Designing a minibinder against a carboxymuconolactone decarboxylase-like protein

The target is a carboxymuconolactone decarboxylase-like domain-containing protein from Burkholderiales.

Target sequence: MKPTDPTTAHSPVSPQGEAVRRHLLGDSTYEATMKNTTGLDREYQLYVTNQIFGRTWARGIISQQQLSLVNLAMLAGAARMEEWELHFKVALNVTQVPLVQLRELILHIGMYCGIPIGRDCMAIARKVLKDENVDLSVLDEEAPAGNKA

Starting binder: MTIEDYNEAKEVLREADPSVIMDGVNILRELKKKGKSGDDMSIDEAIEYLEKEKKKAPESKAYDVLIDFLESR

In silico complex, binder last:
Amino acid sequence: MKPTDPTTAHSPVSPQGEAVRRHLLGDSTYEATMKNTTGLDREYQLYVTNQIFGRTWARGIISQQQLSLVNLAMLAGAARMEEWELHFKVALNVTQVPLVQLRELILHIGMYCGIPIGRDCMAIARKVLKDENVDLSVLDEEAPAGNKA
Amino acid sequence: MTIEDYNEAKEVLREADPSVIMDGVNILRELKKKGKSGDDMSIDEAIEYLEKEKKKAPESKAYDVLIDFLESR
Repeated sequence: MKPTDPTTAHSPVSPQGEAVRRHLLGDSTYEATMKNTTGLDREYQLYVTNQIFGRTWARGIISQQQLSLVNLAMLAGAARMEEWELHFKVALNVTQVPLVQLRELILHIGMYCGIPIGRDCMAIARKVLKDENVDLSVLDEEAPAGNKA
Repeated sequence: MTIEDYNEAKEVLREADPSVIMDGVNILRELKKKGKSGDDMSIDEAIEYLEKEKKKAPESKAYDVLIDFLESR
């Protein structure tokens, strides 16, 4: 076995992991992250790129919209609100989960994770939607007929 | 800038390149913060801000896409 880069002895970057990480989080964020690594965290950042983004996200067996919903639920359950905000932005802007579904997810989070966690998620969503000037008119439209009211 | 302007800017970003949308949305968020009084920063003020910020990240395609969009308004 030989090192992939003799000067650093680091694992090679997964092309699929890089492409997905750039797609979900942006080129600028990816470039800054990888440029700023040192010997302390270069393998960690390669691990994140290769395993998180290059595996489940890149495999496509669960769609990116579905993965965003799953991630938001798991992060809420773990009370990881900074990561929740990041992935709410990803769901809103990149994987394009419909806004009405994001609202429904927060309701479901409140049922299974407790009202305070649901409240925190709603507060983050309100801030992000306002900061990004998102058109909220779909949320003000009458819901389709059903038992959801 | 109106809510429609921000939403149209996001659509233009999506059409340009898949890896541009998150950069562009981050830029739009910062742009809105600069116009805190009201949500309606002028298009000329927005272009001026973006031109300044582009100098700090000359390789970023998101600034060019947004500036071109705003100049077409």

All structures and binding effects described here are predicted by computation, and none has been measured.

1. Q: In the starting parent, Arg14 hydrogen-bonds to the target's Asn93 backbone and Gln96, while Met22 rests against target Leu25, Lys89, Val90 and Val94. What follows from Arg14 to Lys with Met22 to Gln? A: Computed binding goes down sharply, and no reliable bound structure emerges. A polar amide probably suits that largely hydrophobic patch poorly, though either replacement could be responsible.

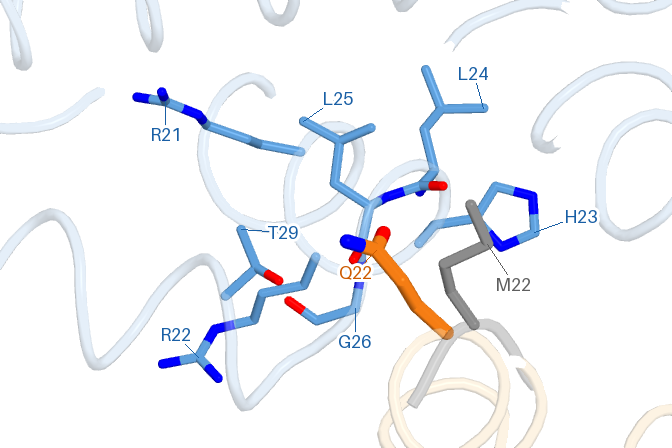
Met22 to Gln, overlaid on the parent's pose near target Leu25, with the old side chain gray, the new one orange and target residues blue. Dashes in these pictures mark polar contacts in a single prediction; a bond that most other predictions lack is treated as absent in the text.

2. Q: Binder Ile21 touches target Val94, and Asp23 lies against target Gly26 and hydrogen-bonds to Ser28. What about Ile21 to Tyr and Asp23 to Gln, plus Arg14 to Tyr beside target Asn93 and Gln96? A: The set is predicted to impair binding severely. The binder cannot be placed with confidence, so crowding by the rings and lost hydrogen bonds are only possibilities.

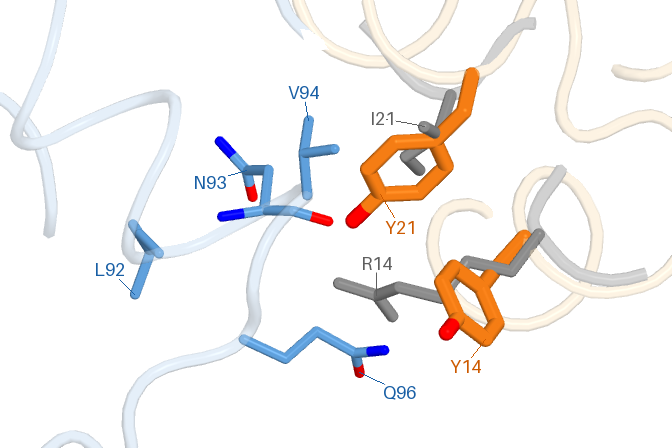
Arg14 to Tyr and Ile21 to Tyr, overlaid on the parent's pose near target Asn93, Val94 and Gln96.

3. Q: Asp5, in the binder's first helix, has no lasting contact with the target. What does Asp5 to Leu do? A: Computed binding is essentially unchanged, and the parent stays. Leucine finds no partner on the target either.

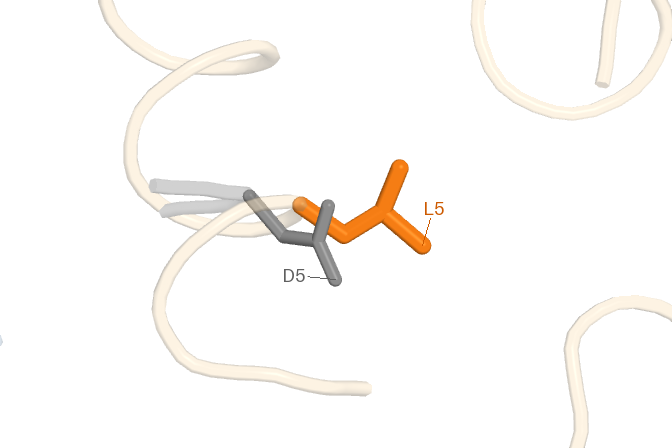
Asp5 to Leu, with no target residue near enough to draw.

4. Q: Binder Ile3 touches target Asn133, and Asp23, while bonded to target Ser28, sits near the like charge of target Asp27. How does Ile3 to Leu with Asp23 to Asn fare? A: The pair is computed to be unfavorable. The bound arrangement is too uncertain for contacts to explain why.

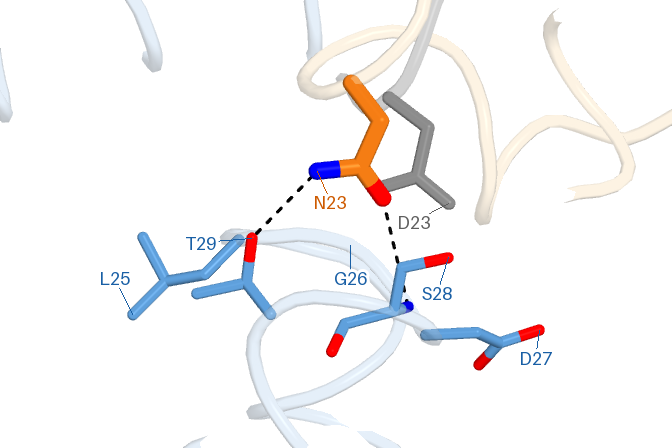
Asp23 to Asn beside target Gly26, Asp27 and Ser28.

5. Q: Asn26, in the binder's second helix, does not consistently reach the target. What comes of Asn26 to Asp? A: Predicted binding holds level, so the parent remains. The aspartate also lacks a partner, and a new backbone hydrogen bond between binder Ser19 and target Asp27 brings no evident benefit.

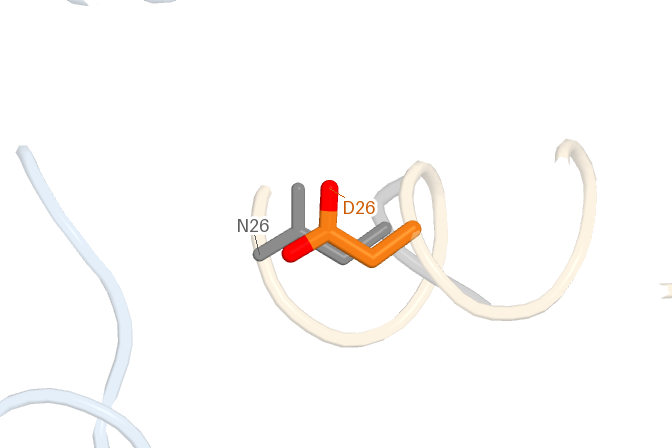
Asn26 to Asp, with no target residue in range.

6. Q: What happens with Asp23 to Asn alone, which neutralizes the binder residue lying against target Gly26 and Ser28, close to Asp27? A: Computed binding goes down. Asparagine keeps the packing and hydrogen-bonds to target Thr29 and the Asp27 and Ser28 backbone, but loses the bond to the Ser28 side chain. That carboxylate-to-hydroxyl bond may be worth more than relief from charge repulsion.

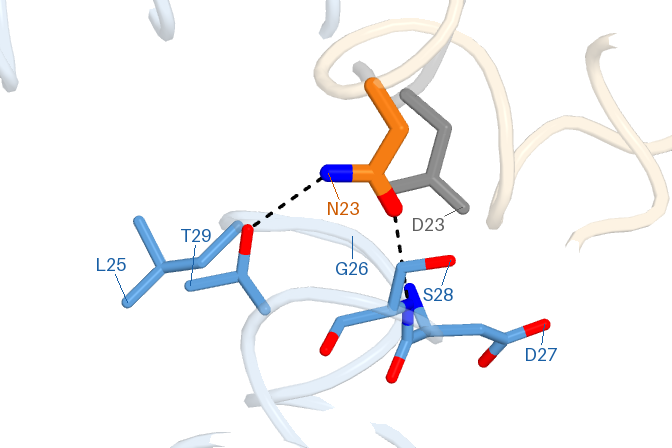
Asp23 to Asn among target Asp27, Ser28 and Thr29.

7. Q: Binder Ile3 leans on target Asn133, Tyr6 only grazes it, and Arg73 has no regular partner. What results from Ile3 to Val, Tyr6 to Trp and Arg73 to Lys? A: Computed binding goes up, and this becomes the parent. Val3 touches target Asn133 and Asp135, and Trp6 lies against target Glu132 and Asn133. New hydrogen bonds join the binder's Met1 backbone to target Asn133 and binder Lys32 to the target's Asp131 backbone. The broader ring may seat this end better, but this trial alone cannot assign credit.

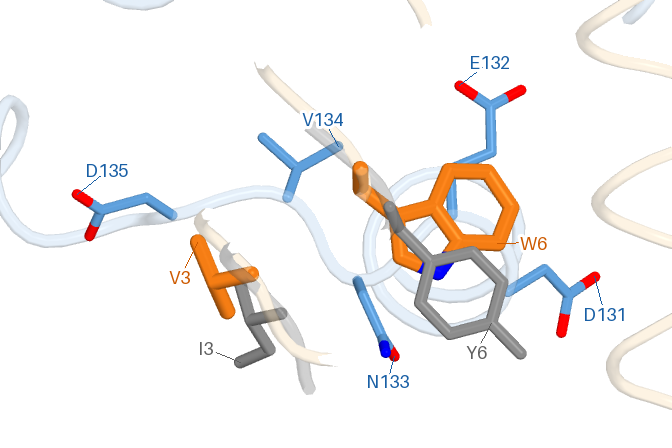
Tyr6 to Trp and Ile3 to Val near target Glu132, Asn133 and Asp135.

8. Q: With binder Trp6 against target Glu132 and Asn133, what does Trp6 to Tyr do by itself? A: It is predicted to impair binding greatly, so Trp6 stays. Tyrosine merely brushes Asn133, and binder Met1, Val3 and Arg29 all lose contacts. The larger indole thus appears both to cover the target's surface and to steady nearby interactions.

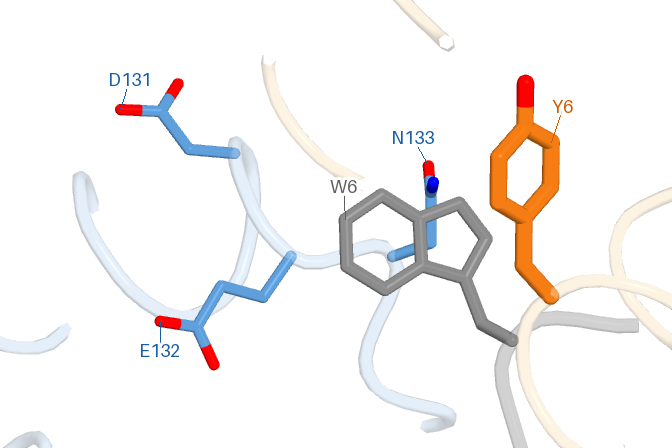
Trp6 to Tyr beside target Asp131, Glu132 and Asn133.

9. Q: Val20, early in the binder's second helix, makes no persistent target contact. What is the effect of Val20 to Ala? A: It is computed to be favorable and is carried forward. Alanine makes no steady contact either, but binder Glu59 now meets target Asp27 and hydrogen-bonds to Ser28, while binder Ser19 loses its bond to Asp27. A smaller side chain perhaps lets the Glu59 loop settle closer.

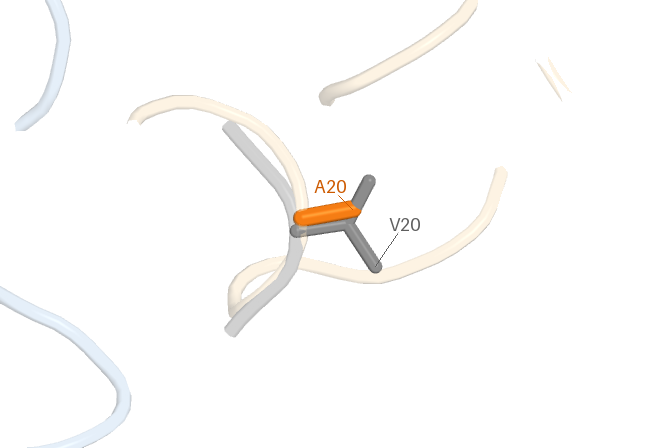
Val20 to Ala, with no target residue close enough to show.

10. Q: Binder Ile21 rests on target Asn93 and Val94. How does Ile21 to Val compare? A: Computed binding hardly moves, and the parent keeps Ile21. Valine touches only Asn93, while binder Arg14 gains a hydrogen bond to target Gln96. The extra carbon of isoleucine seems dispensable.

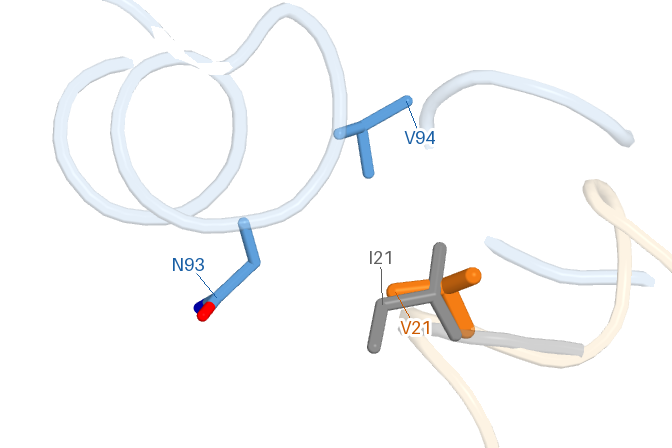
Ile21 to Val next to target Asn93 and Val94.

11. Q: Binder Glu59 touches target Asp27, Ser28 and Glu31, with a hydrogen bond to Ser28. What does Glu59 to Asn bring? A: Computed binding goes down. Asparagine only skims Asp27 and Glu31 and misses Ser28, suggesting that reach matters more here than avoiding nearby negative charges.

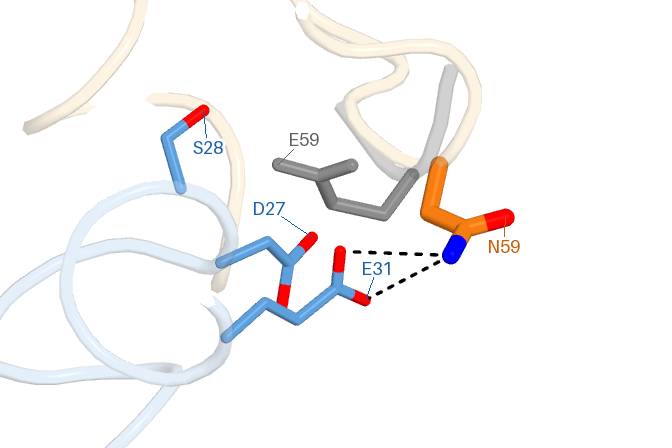
Glu59 to Asn near target Asp27, Ser28 and Glu31.

12. Q: Neither Asn7, in the binder's first helix, nor Asp40, in a loop, steadily engages the target. What about Asn7 to Lys with Asp40 to Glu? A: The pair is predicted to improve binding and gives the new parent. Neither new residue makes a stable contact, so contacts do not explain the gain. Long-range attraction between Lys7 and the target's acidic residues is one untested possibility.

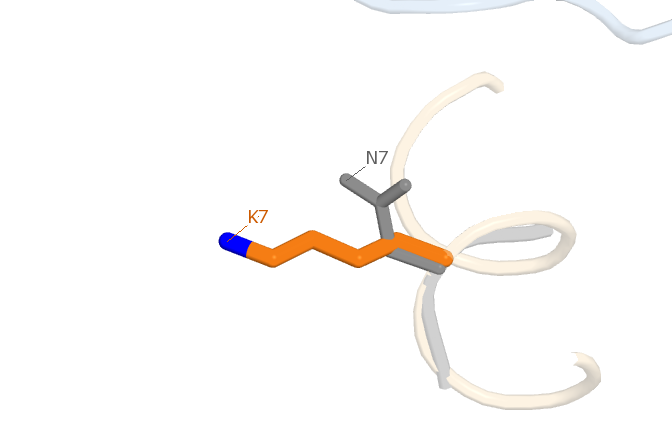
Asn7 to Lys, with no target residue within drawing distance.

13. Q: Binder Lys10 hydrogen-bonds to target Asn93 and forms a salt bridge with Glu132, while binder Glu59 bonds to target Ser28. What follows from Lys10 to Asn with Glu59 to Asn? A: Together they are computed to be unfavorable. Asn10 bonds to the target's Glu132 backbone and Asn59 to target Asp27, but the salt bridge is gone. Binder Met1 and Val3 lose their contacts, although Arg14 and Pro18 gain some. Since Asn59 alone is unfavorable in trial 11, the cost of Asn10 is uncertain.

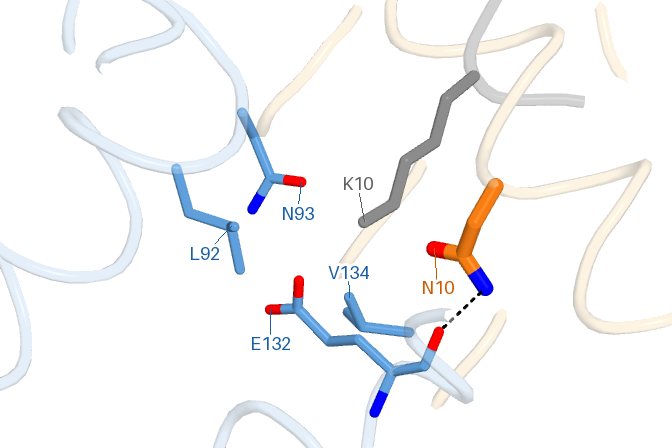
Lys10 to Asn near target Asn93 and Glu132.

14. Q: Binder Val3 touches target Asn133 and Asp135, Asp23 bonds to target Ser28 and the Asp27 backbone, and Lys32 bonds to target Asn133 and the Lys130 and Asp131 backbone. How do Val3 to Ile, Asp23 to Ser and Lys32 to Tyr fare? A: Computed binding goes down steeply. Ile3 retains only Asp135, Ser23 scarcely reaches the target, and Tyr32 gives up the backbone bonds. The lost hydrogen bonds plausibly outweigh a new salt bridge between binder Lys7 and target Asp135, though no replacement is isolated.

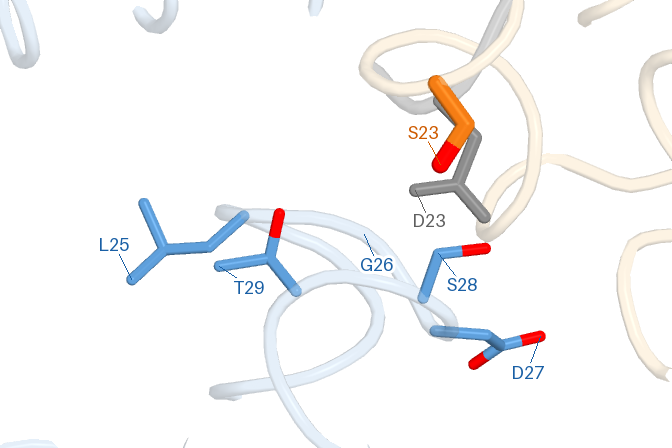
Asp23 to Ser beside target Gly26, Asp27 and Ser28.

15. Q: Binder Ser19 lies against target Arg22, Asp23 bonds to target Ser28, and Ser60 lightly brushes that same serine. What comes of Ser19 to Glu, Asp23 to Ser and Ser60 to Asn? A: The combination is predicted to impair binding heavily. Glu19 and Asn60 make only glancing contact, Ser23 holds just the target's Asp27 backbone, and binder Glu59 trades packing against target Glu31 for possible repulsion. As in trials 6 and 14, a weaker hold on Ser28 may contribute.

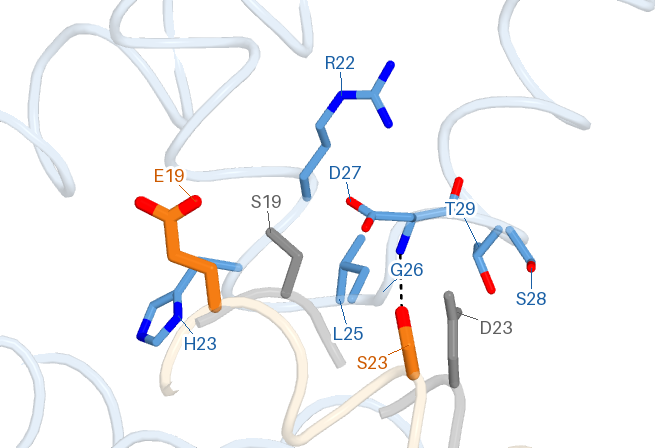
Asp23 to Ser and Ser19 to Glu near target Arg22, His23, Asp27 and Ser28.

16. Q: Binder Ile21 touches target Asn93 and Val94, while Glu48, in the third helix, has no regular target partner. What do Ile21 to Val and Glu48 to Ala do? A: Predicted binding stays about the same, and neither is kept. Valine reaches both target residues here, again suggesting that either branched side chain fits.

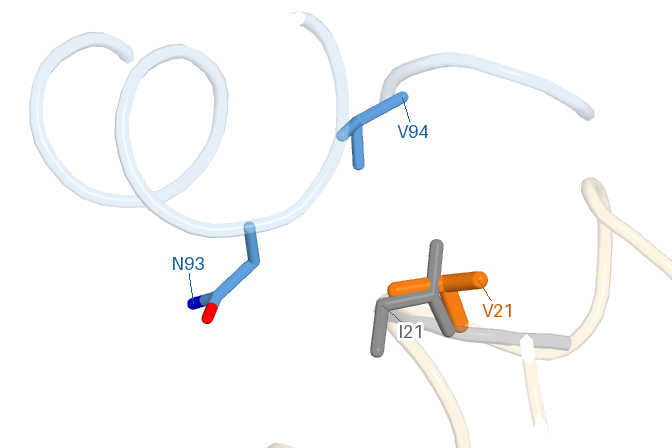
Ile21 to Val alongside target Asn93 and Val94.

17. Q: The binder's Met1 backbone bonds to target Asn133, Val3 touches target Asn133 and Asp135, and Arg14 bonds to the target's Asn93 backbone and rests on Gln96. What results from Met1 to Leu, Val3 to Ala and Arg14 to Lys? A: The set is computed to be strongly unfavorable. Leu1 keeps the backbone bond, but Ala3 loses Asn133, and Lys14 bonds to Gln96 instead of Asn93. Reduced packing and loss of arginine's guanidinium group could each play a part.

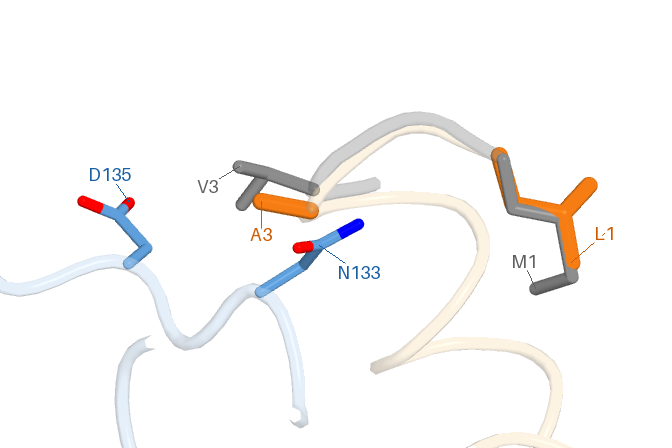
Val3 to Ala and Met1 to Leu near target Asn133 and Asp135.

The best design is the parent from trial 12, with predicted binding far better than the start. It carries Ile3 to Val, Tyr6 to Trp, Asn7 to Lys, Val20 to Ala, Asp40 to Glu and Arg73 to Lys.

Final binder: MTVEDWKEAKEVLREADPSAIMDGVNILRELKKKGKSGDEMSIDEAIEYLEKEKKKAPESKAYDVLIDFLESK

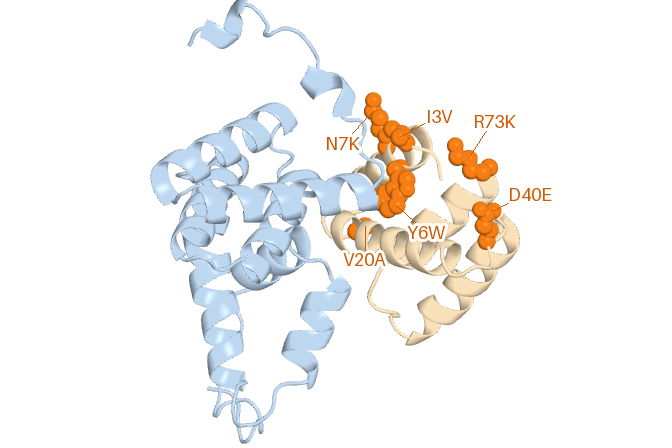
The final complex, with the target pale blue, the binder pale orange and side chains that differ from the start as orange spheres.

What does this target want from a binder? Along its Lys130 to Asp135 stretch, the predictions favor a broad tryptophan ring at binder position 6, accompanied by Val3 and the positively charged Lys10, Arg29 and Lys32. At target Ser28, they favor binder Asp23 and Glu59, carboxylates that reach it with hydrogen bonds despite acidic neighbors, together with a small residue at binder position 20. Between these sites, the favored design keeps hydrophobic Met22 against target Leu25 and Val94, and Arg14 at the target's Asn93 backbone, while binder position 21 accepts isoleucine or valine.

The predictions disfavor tyrosine at binder position 6 and asparagine at 23 or 59. Serine or glutamine at 23, glutamine at 22, lysine at 14, and tyrosine at 14, 21 or 32 also call for caution, although they appear only in combination with other replacements.